Mutating a minibinder against a CENP-V/GFA domain protein

The target was a CENP-V/GFA domain-containing protein from Pseudomonadota, possibly a single domain of it. Its site combined a nonpolar patch on several strands with surrounding charged side chains and loops.

Target sequence: MSERAGSCLCGEVTYKVSSDPIAARICWCKDCQKLSANGTANILVLTDSITSTGKLSEFQKTADSGNIITRKFCPKCGTHVYANSSVRPQFTVIRAGTLSDPSSITPTMNIWNSSAPSWACLNASLEQVDKQPAHIERLKTPGSHNNTASAV

Starting 64-residue minibinder: SNNYYPGYSKEESLKNLELELKDAKEALEEAEQSGDDSPRAKKYIEAVKLYIQFLQEDIAELQQ

Modelled complex:
């Protein structure tokens, strides 16, 4: 069974998601850094696979493209849970740290490029402990940045 | 302007999108070759195909 569940810090917002992640990324853009004080681990799922309970507040920001990015968070504890883009309502980003089991997903790349601060602990640090060093830690693609929902 | 990646140039954004597209195509190939033909697996495959389509549209728009 691959249905996943999660919640905000105070438990007022809960969800279940039945879609497997289409993408899993750690985003280091400046907006994500303000959300998490670090990179933000995000998973991309089908919007209609989410059953959400509890009140959410929204913060909207218009990207240079004119796309509206809506970020949803628990108004009681401030935990950010979802984000989406106005042009791609079929997909929703879930903040992976709100999953009951965050280890059930594996990000495949960092997206952050020139925005990550020098102290950022990228995949290479974790993978060097467990795996071959360096081959994933380098964003071979500068600006490898998921813009479909979470990185704007 | 079609700056989908705040703080990044058009050229950097295209390189990102092309690698995201490559990664998504690899995920699609893996899913299609898994032998899992359940309704859940089929829905996942269709979602990845839609995501690929959106990445291709973003690439095309930036190249205009």
């Amino acid at each position: 069974m691959s249905e996943r569940a999660g919640s905000c810090l105070c438990g007022e917002v809960t969800y279940k998601v039945s879609s497997d992640p289409i993408a899993a990324r750690i985003c280091w853009c400046k907006d994500c850094q303000k959300l998490s004080a670090n990179g933000t681990a995000n998973i991309l799922v089908l919007t209609d696979s989410i059953t959400s309970t509890g009140k959410l507040s929204e913060f909207q920001k218009t990207a240079d493209s004119g796309n509206i990015i809506t970020r949803k968070f628990c108004p009681k504890c401030g935990t950010h849970v979802y984000a989406n883009s106005s042009v791609r309502p079929q997909f929703t980003v879930i903040r992976a740290g709100t999953l009951s089991d965050p280890s059930s997903i594996t990000p495949t790349m960092n997206i952050w490029n020139s925005s990550a601060p020098s102290w950022a602990c990228l995949n290479a640090s974790l993978e060097q402990v467990d795996k071959q060093p360096a081959h994933i830690e380098r964003l071979k693609t500068p600006g490898s940045h998921n813009n479909t929902a979470s990185a704007v | 302007s079609n700056n989908y990646y705040p703080g990044y140039s058009k050229e950097e954004s295209l390189k990102n999108l092309e690698l995201e597209l490559k990664d998504a195509k690899e995920a699609l190939e893996e899913a299609e070759q898994s032998g899992d033909d359940s309704p859940r697996a089929k829905k996942y495959i269709e979602a990845v195909k839609l995501y690929i389509q959106f990445l291709q549209e973003d690439i095309a728009e930036l190249q205009q």

All structures here were computed, and every verdict on binding came from a prediction of interface quality, not a measurement.

At the outset, the binder's second helix laid Ala47, Val48, Leu50, Tyr51 and Phe54 across the region around target Ile22, Leu44, Leu46 and Phe91. Binder Arg40, Lys43 and Asp58 formed salt bridges with target Asp20, Asp48 and Arg88, respectively. The first helix faced target Arg25 and Met109, and the loop before it reached target Trp112. Each mutant was made from, and compared with, the best design so far, called the incumbent.

The first mutant, Arg40Lys, had a neutral predicted effect, and the starting design stayed. In the second helix, arginine had paired with target Asp20 and hydrogen-bonded to the backbone of target Ser2 and Ser18. Lysine kept the charge but made only a hydrogen bond to target Ser2. As the binder shifted, its Tyr51 gained a hydrogen bond to target Arg25, which may have offered some compensation.

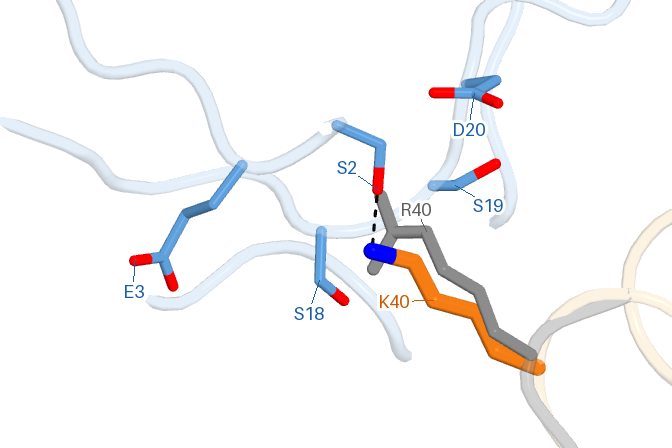
Arg40Lys is shown with the old side chain in gray, the new one in orange, and target residues including Ser2, Ser18 and Asp20 in blue. These views use one predicted model apiece and draw its polar contacts as dashes; the description keeps to bonds found in a majority of the models.

Lys15Phe + Arg40Gln + Lys43Tyr was also predicted to be neutral and was not kept. Phenylalanine in the first helix found target Val129, Asp130 and Pro133, where lysine had made little contact. In the second helix, glutamine and tyrosine lay against target Met1 and Leu46 but gave up the salt bridges to target Asp20 and Asp48. New packing may have balanced the lost charge pairs.

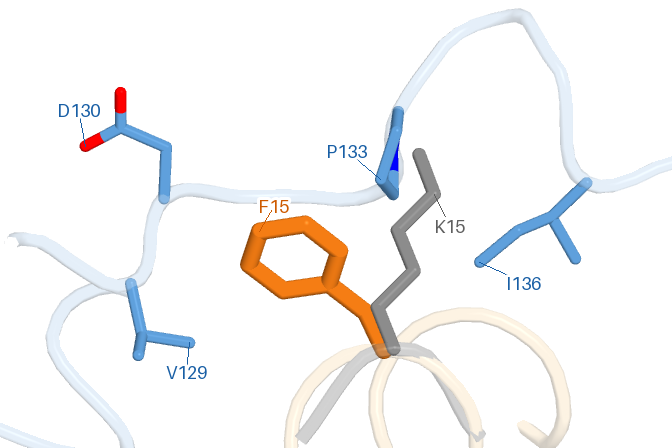
Lys15Phe is shown near target Val129, Asp130 and Pro133, with the old binder laid onto the new pose.

For Tyr8Leu + Leu19Asn, the predicted effect was negative. The loop tyrosine had rested against target Trp112 and His145, whereas leucine reached target Asn113 instead. In the first helix, Leu19 had touched target Thr141, and the polar asparagine found no lasting partner. Either loss of packing could have been responsible.

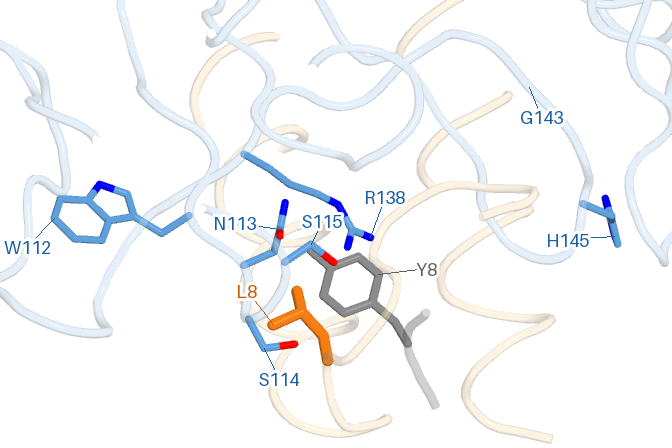
Tyr8Leu is shown with target Trp112, Asn113 and His145.

Ala47Val had a strongly negative predicted effect. Alanine in the second helix had fitted against target Ile22 and Leu46. Valine kept these neighbors and added target Phe91, but the binder moved: its Lys43 lost the salt bridge to target Asp48, and its Leu50 and Tyr51 left target Gln90 and Ala23. The branched side chain probably acted as a wedge, gaining local contact at the expense of the rest of the helix.

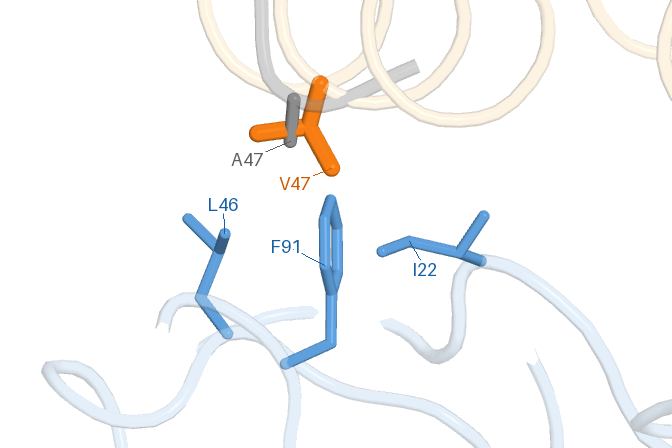
Ala47Val is shown beside target Ile22, Leu46 and Phe91.

The prediction for Tyr8Leu + Leu50Met + Leu55Thr was negative. Leucine in the loop retained target Trp112 but not His145. Methionine covered target Gln90 and Phe91 as Leu50 had, and position 55 remained peripheral. Both mutants containing Tyr8Leu had now fared worse, suggesting that the broad aromatic ring was useful, although neither isolated it.

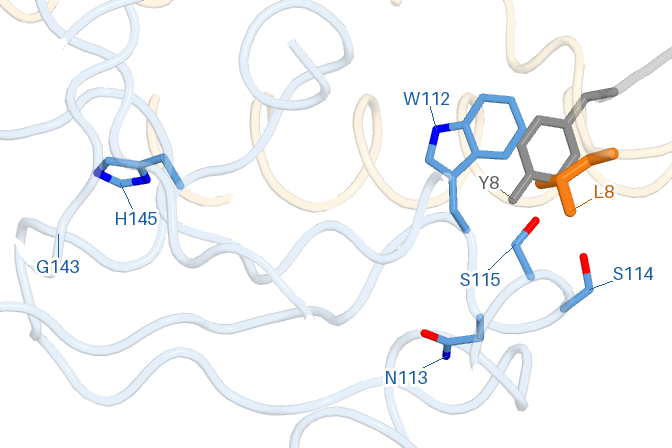
Tyr8Leu is shown among target Trp112, Ser115 and His145.

Pro6Asp + Ala27Val had a positive predicted effect and became the incumbent. The loop proline had only grazed target His145, while aspartate hydrogen-bonded to the backbone of target Asp64, despite the nearby like charge. Valine in the first helix brushed target Ile22 and Arg138. The binder also shifted, bringing its Glu20 into packing contact with target Arg25 and its Tyr51 into a hydrogen bond with the same residue. The benefit could not be assigned to either mutation alone.

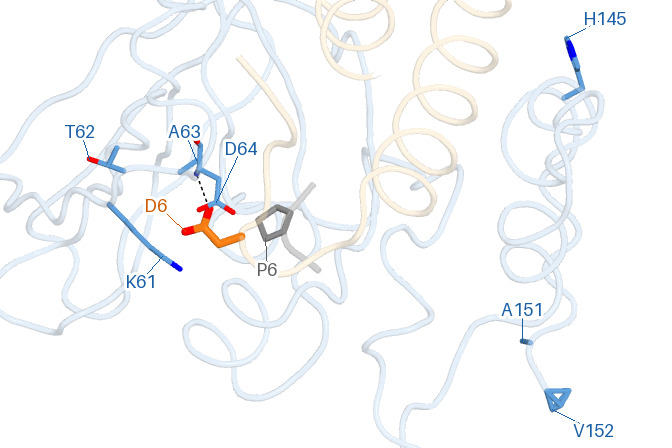
Pro6Asp is shown with target Ala63, Asp64 and His145.

With Glu30Leu + Lys43Arg, the predicted effect was neutral, leaving the incumbent in place. Arginine did what lysine had done, lying against target Leu46 and pairing with target Asp48. Both side chains offer a nonpolar stem and a positive tip, which plausibly made them interchangeable. Binder position 30 had little contact to lose.

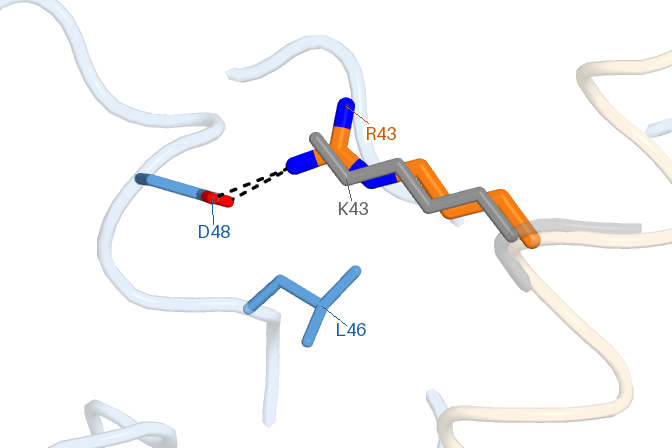
Lys43Arg is shown next to target Leu46 and Asp48.

Glu20Gly + Lys43Tyr came out negative in the prediction. Glycine removed the first helix's salt bridge from position 20 to target Arg25, and tyrosine traded the bridge to target Asp48 for packing on target Ser18, Ser19 and Ser49. The binder adopted a different pose. Since Lys43Tyr had appeared in a neutral mutant, suspicion fell more on glycine, which also tends to destabilize helices, but the backgrounds differed.

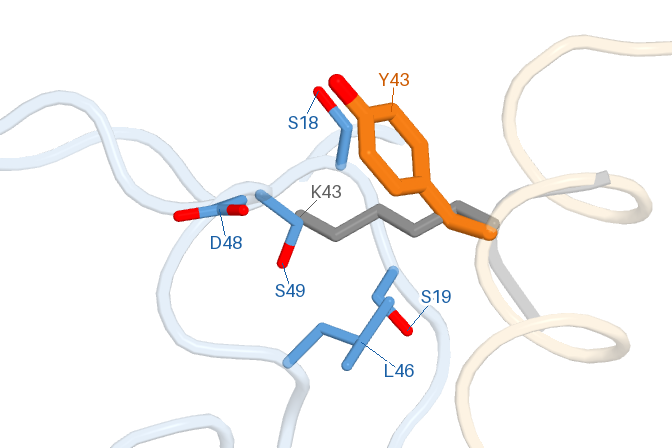
Lys43Tyr is shown near target Ser18, Leu46, Asp48 and Ser49, with the old binder superposed on the new pose.

The predicted effect of Tyr44His + Val48Ala + Tyr51Trp was positive, and all three second-helix mutations were carried forward. Histidine stayed against target Asp20 and Ile22 but lost a hydrogen bond to the backbone of target Pro21. Alanine largely withdrew from target Ile22. Tryptophan covered target Ile22, Leu44 and Phe91, as tyrosine had, without the hydrogen bond to target Arg25. Its larger ring may have filled this nonpolar patch better, with smaller neighbors making room, though the contacts alone did not explain the gain.

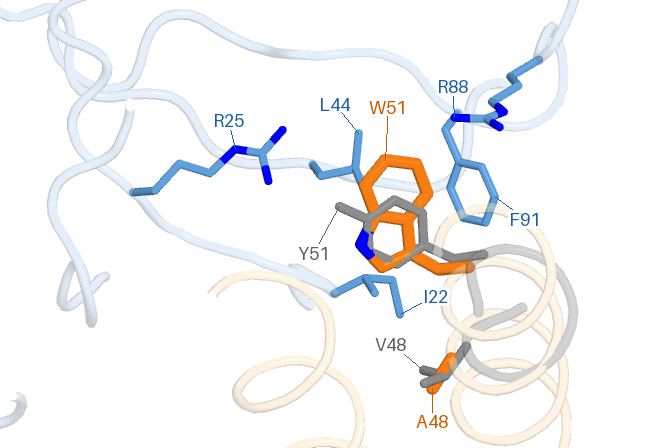
Tyr51Trp and Val48Ala are shown with target Ile22, Arg25, Leu44 and Phe91.

Tyr4Ala was neutral in its predicted effect and was not adopted. This loop tyrosine had only skimmed target Asp64 and Ser65, and alanine made no consistent contact. Removing even a large ring apparently cost little at the fringe of the interface.

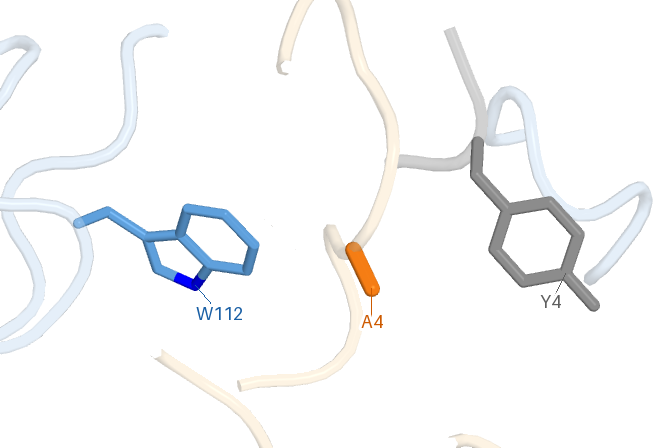
Tyr4Ala is shown with target Trp112, with the old binder laid onto the new pose.

Asp23Leu gave a negative predicted effect. In the incumbent, this first-helix aspartate hydrogen-bonded to target Thr108 and lay against target Met109. Leucine preserved the packing, but its side chain could not form the bond, and binder Asp6 also lost its hydrogen bond to target Asp64. Nonpolar contact alone seemed insufficient here.

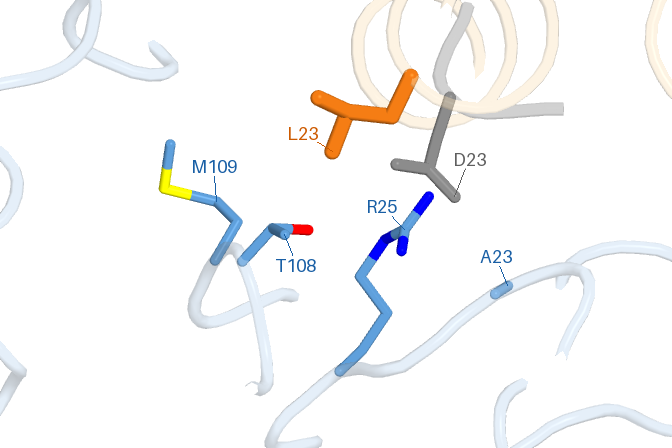
Asp23Leu is shown beside target Arg25, Thr108 and Met109.

For Asp6Arg + Ser13Val + Arg40Thr, the prediction was negative. Arginine might have seemed a natural partner for target Asp64, yet it only packed there, forming no salt bridge and losing the backbone hydrogen bond. Valine gained contact with target Trp112. The short threonine touched target Met1 but lost the links to target Ser18 and Asp20. Together, the polar losses may have outweighed the added packing.

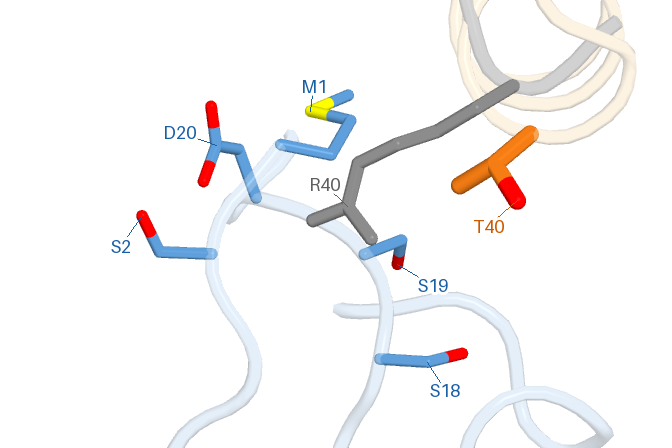
Arg40Thr is shown with target Met1, Ser2, Ser18 and Asp20.

Asp23His produced a positive predicted effect and became the incumbent. Histidine retained aspartate's hydrogen bond to target Thr108 and its contact with target Met109, while adding packing on Thr108 and a hydrogen bond to target Glu127. Along the same helix, binder Ser13, Leu19 and Lys22 settled against target Trp112, Gln128 and Glu127. A ring able both to pack and to donate a hydrogen bond probably suited this partly acidic spot better than a carboxylate.

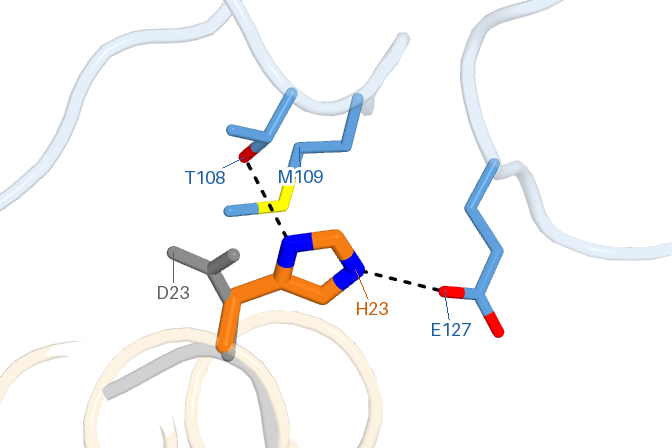
Asp23His is shown near target Thr108, Met109 and Glu127, with the old binder overlaid on the new pose.

The reversion Asp6Pro had a strongly negative predicted effect. Aspartate had lain against target Asp64, whereas proline lay against target His145. Farther away, binder Leu19 and Lys22 lost their packing on target Gln128 and Glu127. This single mutation showed that position 6 mattered in the model. Why a contact between like charges was preferred remained unclear, though proline's restricted backbone may have redirected the loop.

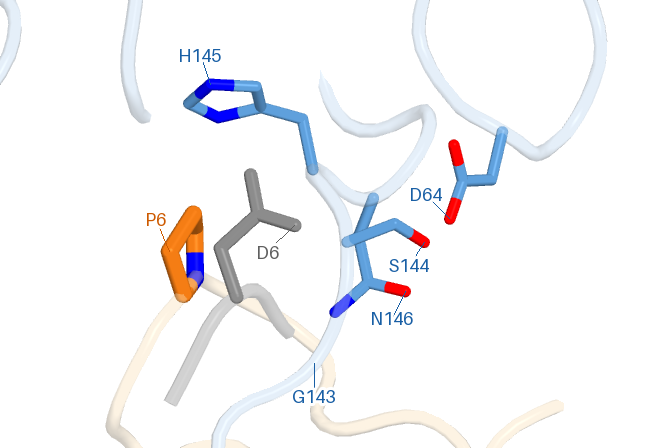
Asp6Pro is shown with target Asp64 and His145.

Leu50Ala was likewise strongly negative in the prediction. Leucine in the second helix had spanned target Gln90 and Phe91, but alanine reached only Phe91. Binder Glu57 also lost its salt bridge to target Arg88. A methyl group was probably too short to support the helix here, just one turn from position 47, where extra bulk had been unfavorable.

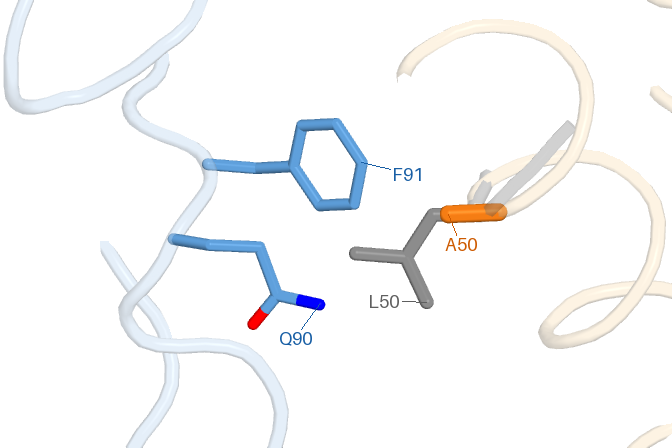
Leu50Ala is shown beside target Gln90 and Phe91.

Asp6Pro + Asp58Lys had a large negative predicted effect. Proline left target Asp64, and lysine replaced an acidic partner of target Arg88 with a like charge that made no stable contact. Binder Glu57 lost its bridge to that arginine too, and binder Phe54 came away from target Gln90 and Phe91. The charge reversal looked unfavorable, but Asp6Pro alone had already been strongly negative, so its separate cost was unknown.

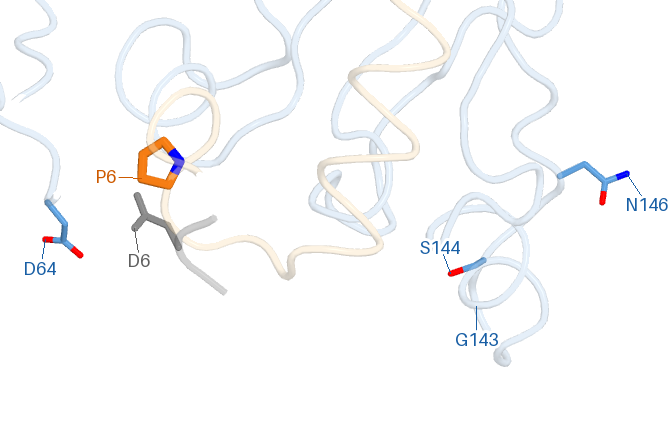
Asp6Pro is shown with target Asp64, Gly143, Ser144 and Asn146.

For His23Tyr + Arg40Lys + Trp51Tyr, the predicted effect was strongly negative. Tyr23 still packed on target Thr108 and Met109 but lacked histidine's hydrogen bonds to target Thr108 and Glu127. Lysine lost the bridge to target Asp20, and Tyr51 covered the nonpolar patch without reaching target Ala149 as tryptophan had. Because Arg40Lys had been neutral in the starting design, the two ring changes were the likelier causes.

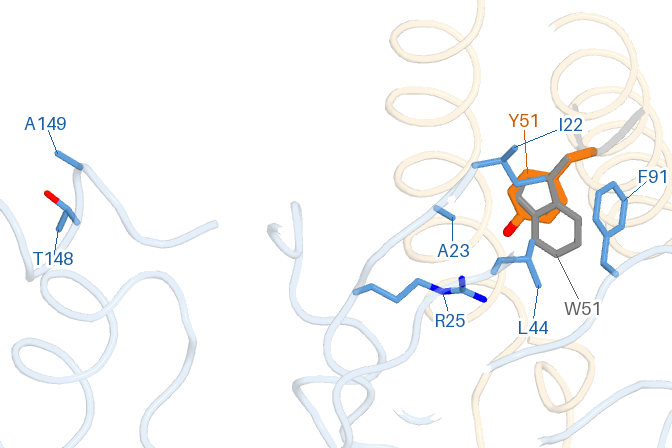
Trp51Tyr is shown among target Ile22, Leu44, Phe91 and Ala149.

The best design overall was the incumbent established by Asp23His. It carried Pro6Asp + Asp23His + Ala27Val + Tyr44His + Val48Ala + Tyr51Trp. Relative to the start, the predicted effect was strongly positive, and the interface was modelled with confidence.

Final sequence: SNNYYDGYSKEESLKNLELELKHAKEVLEEAEQSGDDSPRAKKHIEAAKLWIQFLQEDIAELQQ

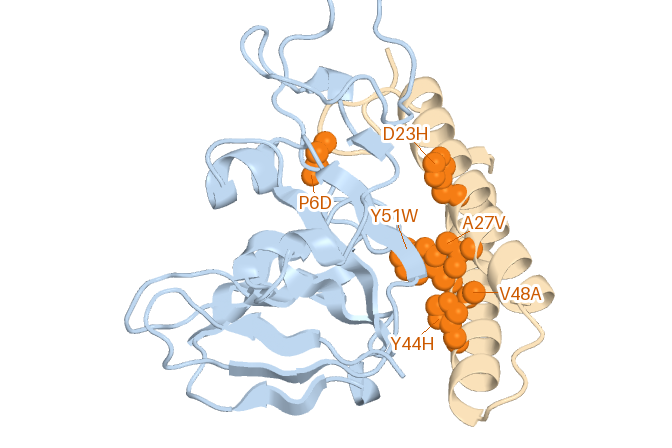
The whole final complex is shown with the target in pale blue, the binder in pale orange, and side chains that differ from the start as orange spheres.

Taken together, the predictions favored a second helix closely fitted to target Ile22, Leu44, Leu46 and Phe91: a small alanine at binder position 47, a larger nonpolar leucine at 50, and aromatic rings at 51 and 54. Trp51 was favored in company with His44 and Ala48, while Phe54 was never varied. Around this core, the favored design had positive side chains at 40 and 43 facing target Asp20 and Asp48, with some tolerance for substitution, and acidic ones at 20, facing target Arg25, and at 57 and 58, facing target Arg88.

Elsewhere on the binder, the predictions favored a hydrogen-bonding histidine at 23, aspartate at 6 and, less certainly, tyrosine at 8 against target Trp112. The clearest things to avoid were valine at 47, alanine at 50, leucine at 23 and proline at 6. Glycine at 20 and lysine at 58 also looked unfavorable, though each was seen only alongside another mutation.